Mutating a minibinder against a bacterial PIN domain-containing protein

Our target was a bacterial PIN domain-containing protein: MPGLSVVLDTSVLVLGLAYPASIPGHIINAWRQSALNVVLSHYILDEMIRVLPRLSRIQMTPAEIRDLANSFMFLADVVEPQGSQDSNLRDSGDQPVLLTLITAQTDYLVTGDKDLLALARDYPIVTPAEFWSRHGE

The starting minibinder was: RRKKRRRYKKRFKKYVKKYEKKHGDLSGFDYEDFVRATVKDPEMKPFLQAVYNAAKNPKNKILYDFLLGD

Co-folded model of the target and the binder:
């Protein structure tokens, strides 16, 4: 998958960190091995910071979560979502994630979110399983 | 920028692993020596701090495996 760029949504990041053997886990491993170019926004990173402490499997202090977020900000391309919202997206909370994809023009947005996936005819939005089936080992 | 980030990550990981092999552990691993032995770009400091903290605290498995794992 050399040269591929993706936006990863919060659930892919969190599940990949919590469950390294999962398909999201394999995607995270591809990123840390520099096989995949990842684009994020502060919206996605802020949501990850809020969600990680809620998972009992994730036993990280606030300082460790901050170090993780700083590492992600260094290793990913971080963009600020720009542009107009898409009225076809049912959940307004997903607009910043969609705009991250639009702003960065990545090859894919990888997400399990059904509201985002409903726009897959108009945007390159795929599930983790579909992404990995096409580009994984 | 991406190639620069990949080189920095590789260099930092290599430095930590070399130190551990030479000294048997990381108890004497020092932040100032680490910064001096790597690149002194101020934009690197939060990332350098994260790598240093991961090296000194292997109980943070998520951070350690992401930054320093094989």
């Amino acid at each position: 998958m050399p040269g591929l760029s993706v936006v990863l949504d919060t659930s892919v990041l969190v599940l990949g960190l919590a469950y390294p053997a999962s398909i999201p886990g394999h995607i995270i491993n591809a990123w840390r091995q520099s096989a995949l170019n990842v684009v994020l926004s502060h919206y996605i990173l802020d949501e990850m910071i809020r969600v990680l402490p809620r998972l009992s499997r994730i036993q990280m202090t606030p300082a460790e979560i901050r170090d993780l977020a700083n590492s992600f900000m260094f290793l990913a391309d971080v963009v600020e979502p720009q542009g107009s919202q898409d009225s076809n997206l049912r959940d307004s909370g997903d607009q910043p994630v969609l705009l991250t994809l639009i702003t960065a023009q990545t090859d894919y947005l990888v997400t399990g979110d059904k509201d985002l996936l409903a726009l897959a005819r108009d945007y390159p939005i795929v599930t983790p399983a579909e992404f990995w089936s096409r580009h994984g080992e | 920028r991406r190639k620069k980030r990949r080189r920095y990550k590789k260099r930092f990981k290599k430095y930590v692993k070399k130190y551990e092999k030479k000294h048997g552990d990381l108890s004497g691993f020092d932040y100032e020596d680490f910064v001096r032995a790597t690149v002194k770009d101020p934009e690197m400091k939060p990332f350098l701090q994260a790598v240093y903290n991961a090296a000194k605290n292997p109980k943070n498995k998520i951070l350690y495996d992401f930054l320093l794992g094989d």

Every structure and binding outcome here was computed, not measured.

Consider Arg2→Asp/Arg5→Glu. In the starting binder, our first incumbent, both helix 1 arginines formed salt bridges with target Asp77, while Arg2 touched target Asn37 and Arg5 held target Phe74 through packing and a backbone hydrogen bond. Predicted affinity was lowered, and the incumbent stayed. Neither acid kept a steady contact, and the binder shifted. Reversing the charges probably turned attraction to Asp77 into repulsion.

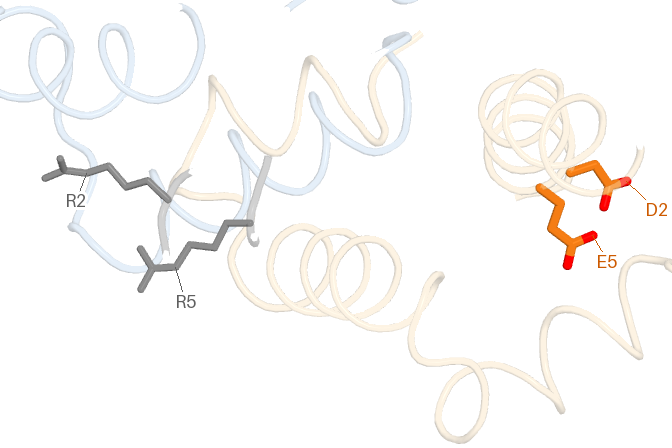
Arg2→Asp/Arg5→Glu, with the old binder overlaid on the new pose; close-ups show old side chains gray, new ones orange and target residues blue, though none is near enough here. The close-ups each come from a single predicted structure, whose polar contacts are dashed; the description keeps to bonds found in a majority of the models.

Next came Arg6→Ser/Phe66→Val. Binder Arg6 touched target Ser34 and hydrogen-bonded to Asn37, while Phe66, on helix 4, sat among the target's Ile28, Trp31, Arg32, Phe72 and Leu75. Predicted binding went far down against the incumbent, and no reliable bound arrangement emerged. Valine was probably too small for that largely hydrophobic pocket, although Ser6 may have shared the blame.

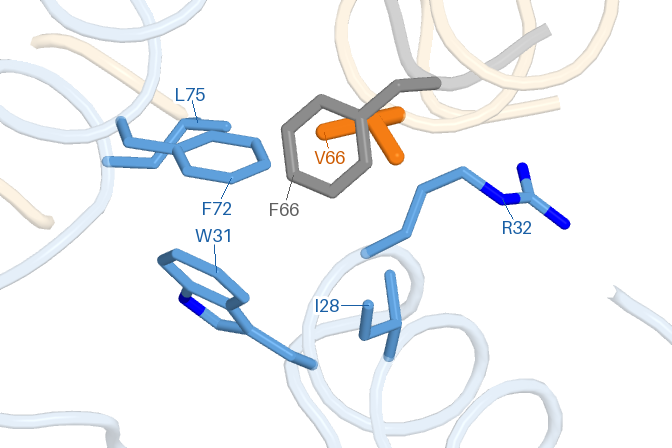
Phe66→Val beside target Ile28, Trp31, Arg32, Phe72 and Leu75.

Asp65→Glu/Phe66→Arg changed the same pocket residue and its binder neighbour, which only grazed target Arg32. Once these mutations were made, the modelled interaction was severely undermined. The mutant could not be placed with confidence. Burying a charge among nonpolar side chains is costly, making Arg66 the likelier culprit.

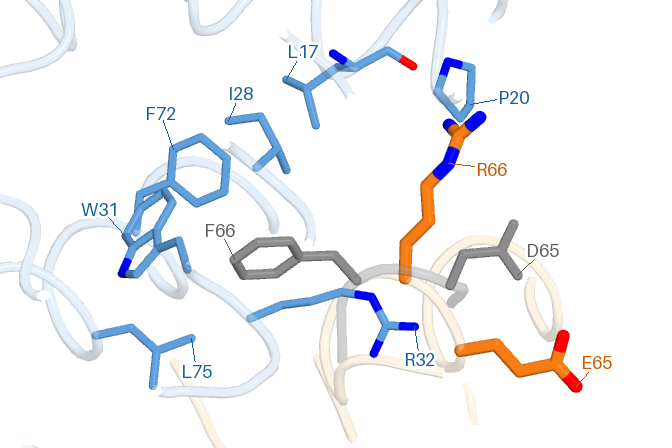
Asp65→Glu/Phe66→Arg overlaid on the earlier pose, near target Ile28, Trp31, Arg32 and Phe72.

Arg5→Tyr/Phe47→Leu replaced a partner of target Asp77, along with a helix 3 ring that lay against target Ser71, Phe74 and Leu75. The expected effect on affinity was detrimental. Tyr5 touched Leu75 but lacked arginine's salt bridge and hydrogen bond, while Leu47 no longer reached Leu75. Binder Arg6 and Lys9 also lost hydrogen bonds. Either mutation could have been responsible.

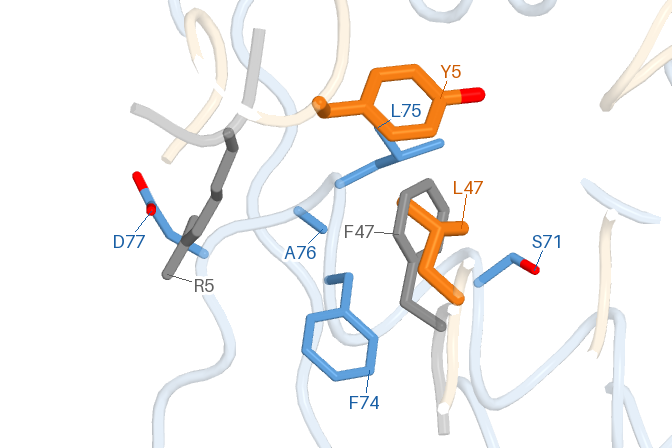
Arg5→Tyr/Phe47→Leu beside target Ser71, Phe74, Leu75 and Asp77.

Now take Arg2→Phe/Phe47→Ser/Leu63→Phe/Phe66→Leu. Binder Leu63 rested on target Asp67 and Leu68; the others supplied a salt bridge and the aromatic packing we have just met. Relative to the incumbent, predicted affinity was greatly lowered. No dependable complex was found. Removing both original rings plausibly cost too much packing, but the four mutations could not be judged separately.

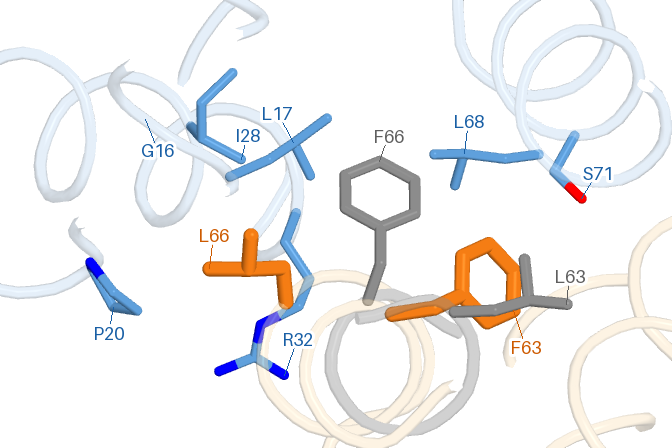
Leu63→Phe/Phe66→Leu near target Leu17, Ile28, Arg32, Leu68 and Ser71.

In Glu32→Ala/Met44→Asp/Leu48→Ala/Asp65→Asn, binder Glu32 and Leu48 had no lasting target contact, Met44 leaned on target Phe74, and Asp65 brushed target Arg32. Predicted binding went up, and this mutant became the incumbent. Asp44 still touched Phe74, and the backbones of binder Asn65, Phe66 and Asp70 gained hydrogen bonds to Arg32. A better seated binder tail may have helped, though no single mutation could be credited.

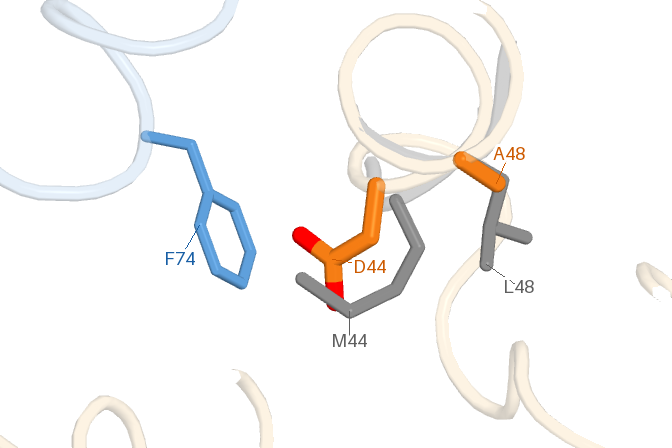
Met44→Asp/Leu48→Ala with target Phe74.

Lys40→Arg/Asp44→Ser altered a binder loop residue without steady target contact and revisited the position beside target Phe74. With these changes, the computed interaction was strengthened, and both were carried forward. Arg40 found no steady partner, Ser44 stayed against Phe74, and binder Phe66 lost its backbone hydrogen bond. The contacts did not explain the gain, though a neutral residue might suit the target's ring better than an acid.

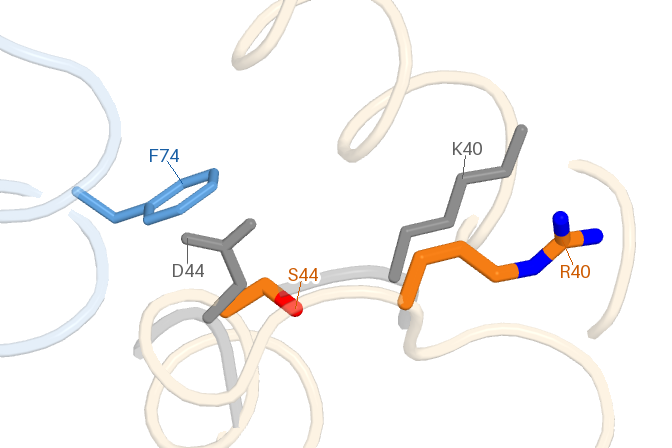
Lys40→Arg/Asp44→Ser with target Phe74.

Ala50→Gly/Asn53→Ser trimmed two helix 3 residues that lay against target Asp67, with Asn53 also hydrogen-bonding to it. The predicted effect on affinity was unfavorable. Ser53 kept those interactions, but Gly50 only skimmed the surface, binder Pro46 left target Asn70, and helix 1 rearranged its polar contacts. Glycine may have both removed packing and loosened the helix.

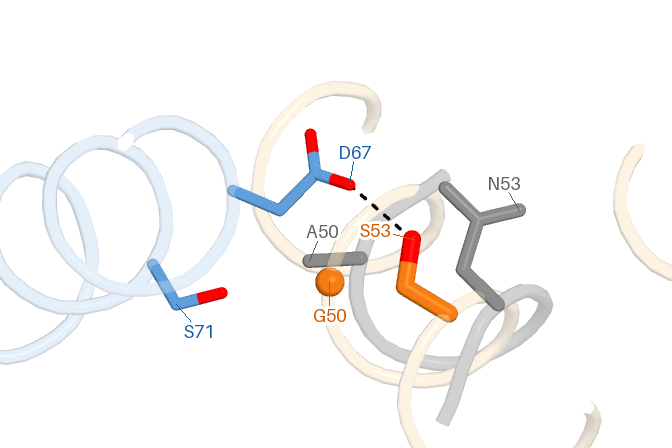
Ala50→Gly/Asn53→Ser beside target Asp67 and Ser71.

Consider the binder's two ends, with Arg1→Lys/Asp70→Glu. Arg1 scarcely reached target Asp77, and the backbone of Asp70 hydrogen-bonded to target Arg32 and Gln33. Predicted affinity was neither appreciably raised nor lowered, so the incumbent stayed. Lys1 remained marginal, Glu70 kept the bond to Gln33 but not Arg32, and helix 1 gained hydrogen bonds. These ends apparently tolerated swaps that preserved charge.

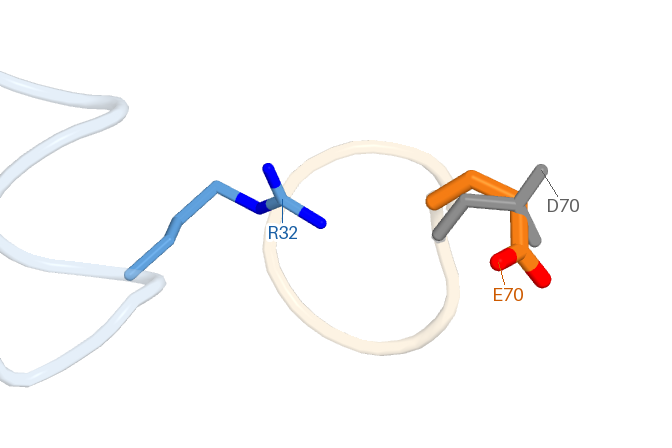
Asp70→Glu beside target Arg32.

Arg2→Lys/Phe66→Ile returned to a partner of target Asp77 and to the binder's pocket-filling ring. Computed binding went down against the incumbent. Lys2 kept arginine's contacts, whereas Ile66 touched only target Leu17 and Phe72, giving up Ile28, Trp31, Arg32 and Leu75. That pointed toward position 66, and suggested that hydrophobicity alone could not replace a broad, flat ring.

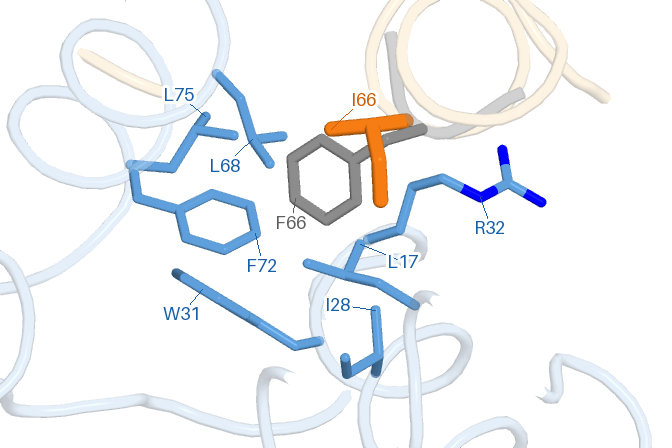
Phe66→Ile among target Leu17, Ile28, Trp31, Arg32, Phe72 and Leu75.

Before Arg6→Leu/Ile62→Met, binder Arg6 hydrogen-bonded to target Asn37, and Ile62, on helix 4, nestled against target Leu17, Ile58 and Met60. Once both were replaced, the predicted interaction was undermined. Leu6 touched target Ser34 instead, Met62 lost Met60, and binder Arg2 lost its salt bridge. Weaker polar anchoring, a poorer hydrophobic fit, or both could have accounted for it.

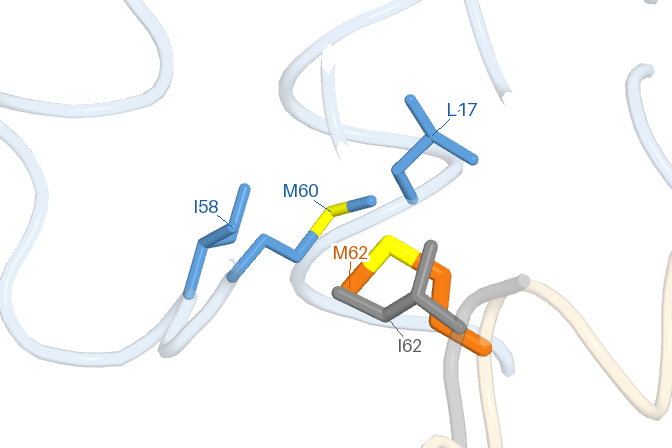
Ile62→Met beside target Leu17, Ile58 and Met60.

Glu43→Asp/Phe66→Tyr shortened a helix 3 residue that just grazed target Phe74 and added a hydroxyl to the ring in the pocket. The expected effect on affinity was strongly detrimental. Asp43 still grazed Phe74, and Tyr66 kept most pocket contacts but lost target Trp31; binder Asp70 also lost its bond to target Arg32. These modest changes hardly explained so large a drop, though burying a hydroxyl may have been costly.

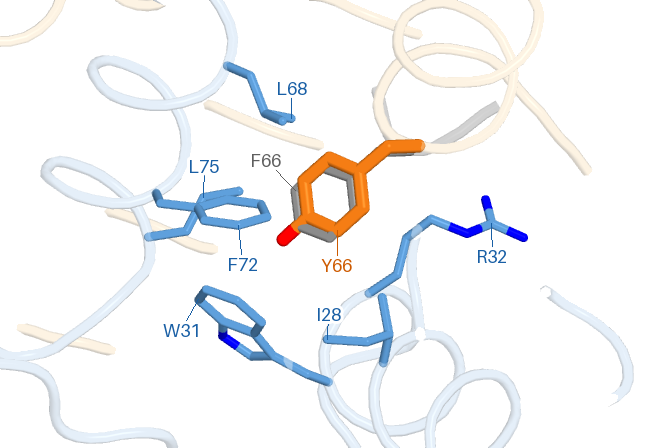
Phe66→Tyr among target Ile28, Trp31, Arg32, Phe72 and Leu75.

Take Arg2→Lys/Arg6→Leu/Ser44→Asn/Phe66→Arg. Between them, the binder's original residues contacted target Asn37, Asp77, Phe74 and the pocket around Trp31. Predicted affinity fell far below the incumbent's, and the mutant's placement was uncertain. As with the earlier Arg66 mutant, a charge in the pocket was a plausible cause, again entangled with other mutations.

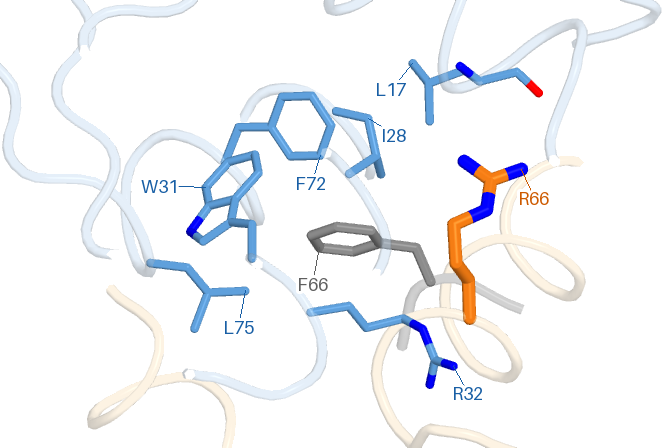
Phe66→Arg overlaid on the earlier pose, near target Ile28, Trp31, Arg32 and Phe72.

Lys45→Gln/Ala48→Gln involved two helix 3 positions, neither in regular contact with the target. Predicted binding went up, making this the incumbent. The glutamines made no steady contact either, although binder Arg5 gained a hydrogen bond to the backbone of target Ala76. Any benefit was presumably indirect, perhaps through how the binder's helices settled together.

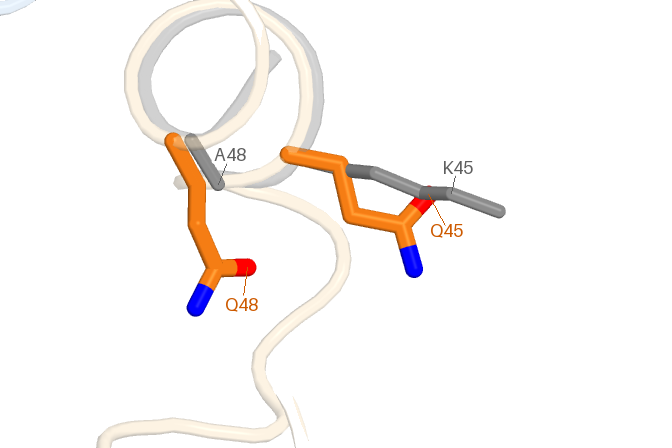
Lys45→Gln/Ala48→Gln, with no target residue near enough to draw.

For Asn60→His/Leu63→Arg, binder Asn60 began in a loop, touching target Met60 and hydrogen-bonding to Glu64, while Leu63 lay on target Asp67 and Leu68. With these mutations, the modelled interaction was badly undermined. Arg63 formed salt bridges with Glu64 and Asp67 but left Leu68, His60 touched Glu64 without a hydrogen bond, and the binder shifted. New charge pairs apparently could not repay the lost packing and hydrogen bonding.

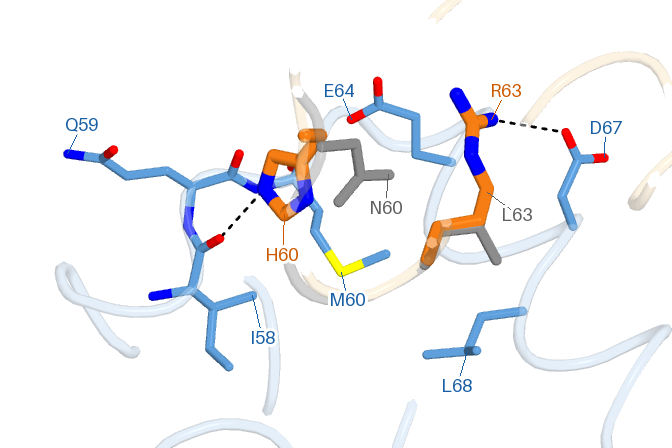
Asn60→His/Leu63→Arg near target Met60, Glu64, Asp67 and Leu68.

Tyr8→Gln/Ser44→Asn changed binder residues that met target Phe74 from helices 1 and 3. The computed effect on affinity was detrimental. Both replacements still touched Phe74, so the contacts offered no clear explanation. Perhaps glutamine made a poorer partner for that ring than aromatic tyrosine.

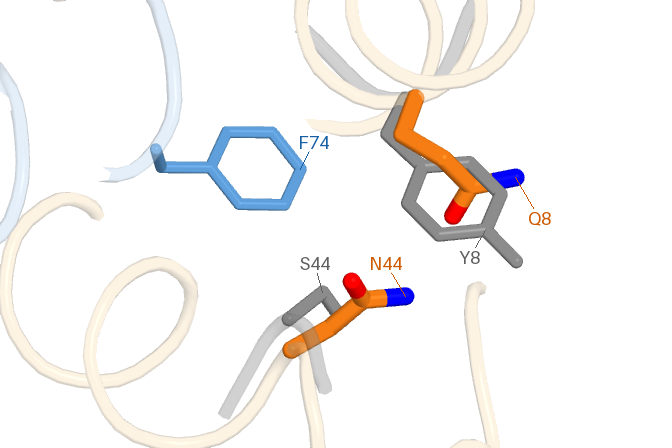
Tyr8→Gln/Ser44→Asn beside target Phe74.

Consider Phe47→Ser/Asn60→Val. Binder Phe47 covered target Ser71, Phe74 and Leu75, and Asn60 engaged target Met60 and Glu64. Relative to the incumbent, predicted affinity was sharply lowered. No trustworthy binding geometry emerged. Serine probably left the hydrophobic patch uncovered, and valine's side chain could not hydrogen-bond, so both may have contributed.

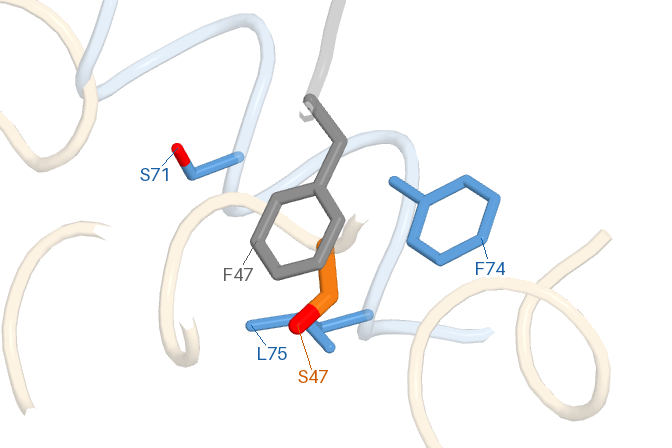
Phe47→Ser overlaid on the earlier pose, beside target Ser71, Phe74 and Leu75.

The best design overall was therefore the incumbent established by Lys45→Gln/Ala48→Gln: RRKKRRRYKKRFKKYVKKYEKKHGDLSGFDYADFVRATVRDPESQPFQQAVYNAAKNPKNKILYNFLLGD

It carried Glu32→Ala/Lys40→Arg/Met44→Ser/Lys45→Gln/Leu48→Gln/Asp65→Asn, had a confidently modelled interface, and was predicted to bind far better than the start.

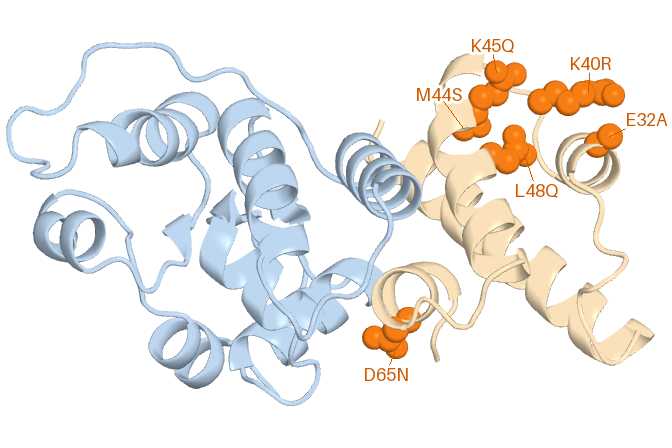
The final complex, with the target pale blue, the binder pale orange and side chains differing from the start as orange spheres.

So what did this target want? The predictions favored a hydrophobic core on the binder: Phe66 in the pocket around target Trp31, Phe47 over target Phe74 and Leu75, and aliphatic Ile62 and Leu63 alongside. Around it, they favored positive residues at binder positions 2 and 5 facing target Asp77, aromatic Tyr8 and small Ser44 beside target Phe74, Ala50 against target Asp67, and hydrogen-bonding side chains at 53 and 60 for target Asp67 and Glu64.

They disfavored acids facing Asp77, arginine in the core, and every mutant that replaced Phe47 or Phe66, even with tyrosine at 66. Since mutations always came in groups, these individual preferences remained inferences. The predicted gains all came from keeping the core intact and adjusting residues at its edge or away from the interface.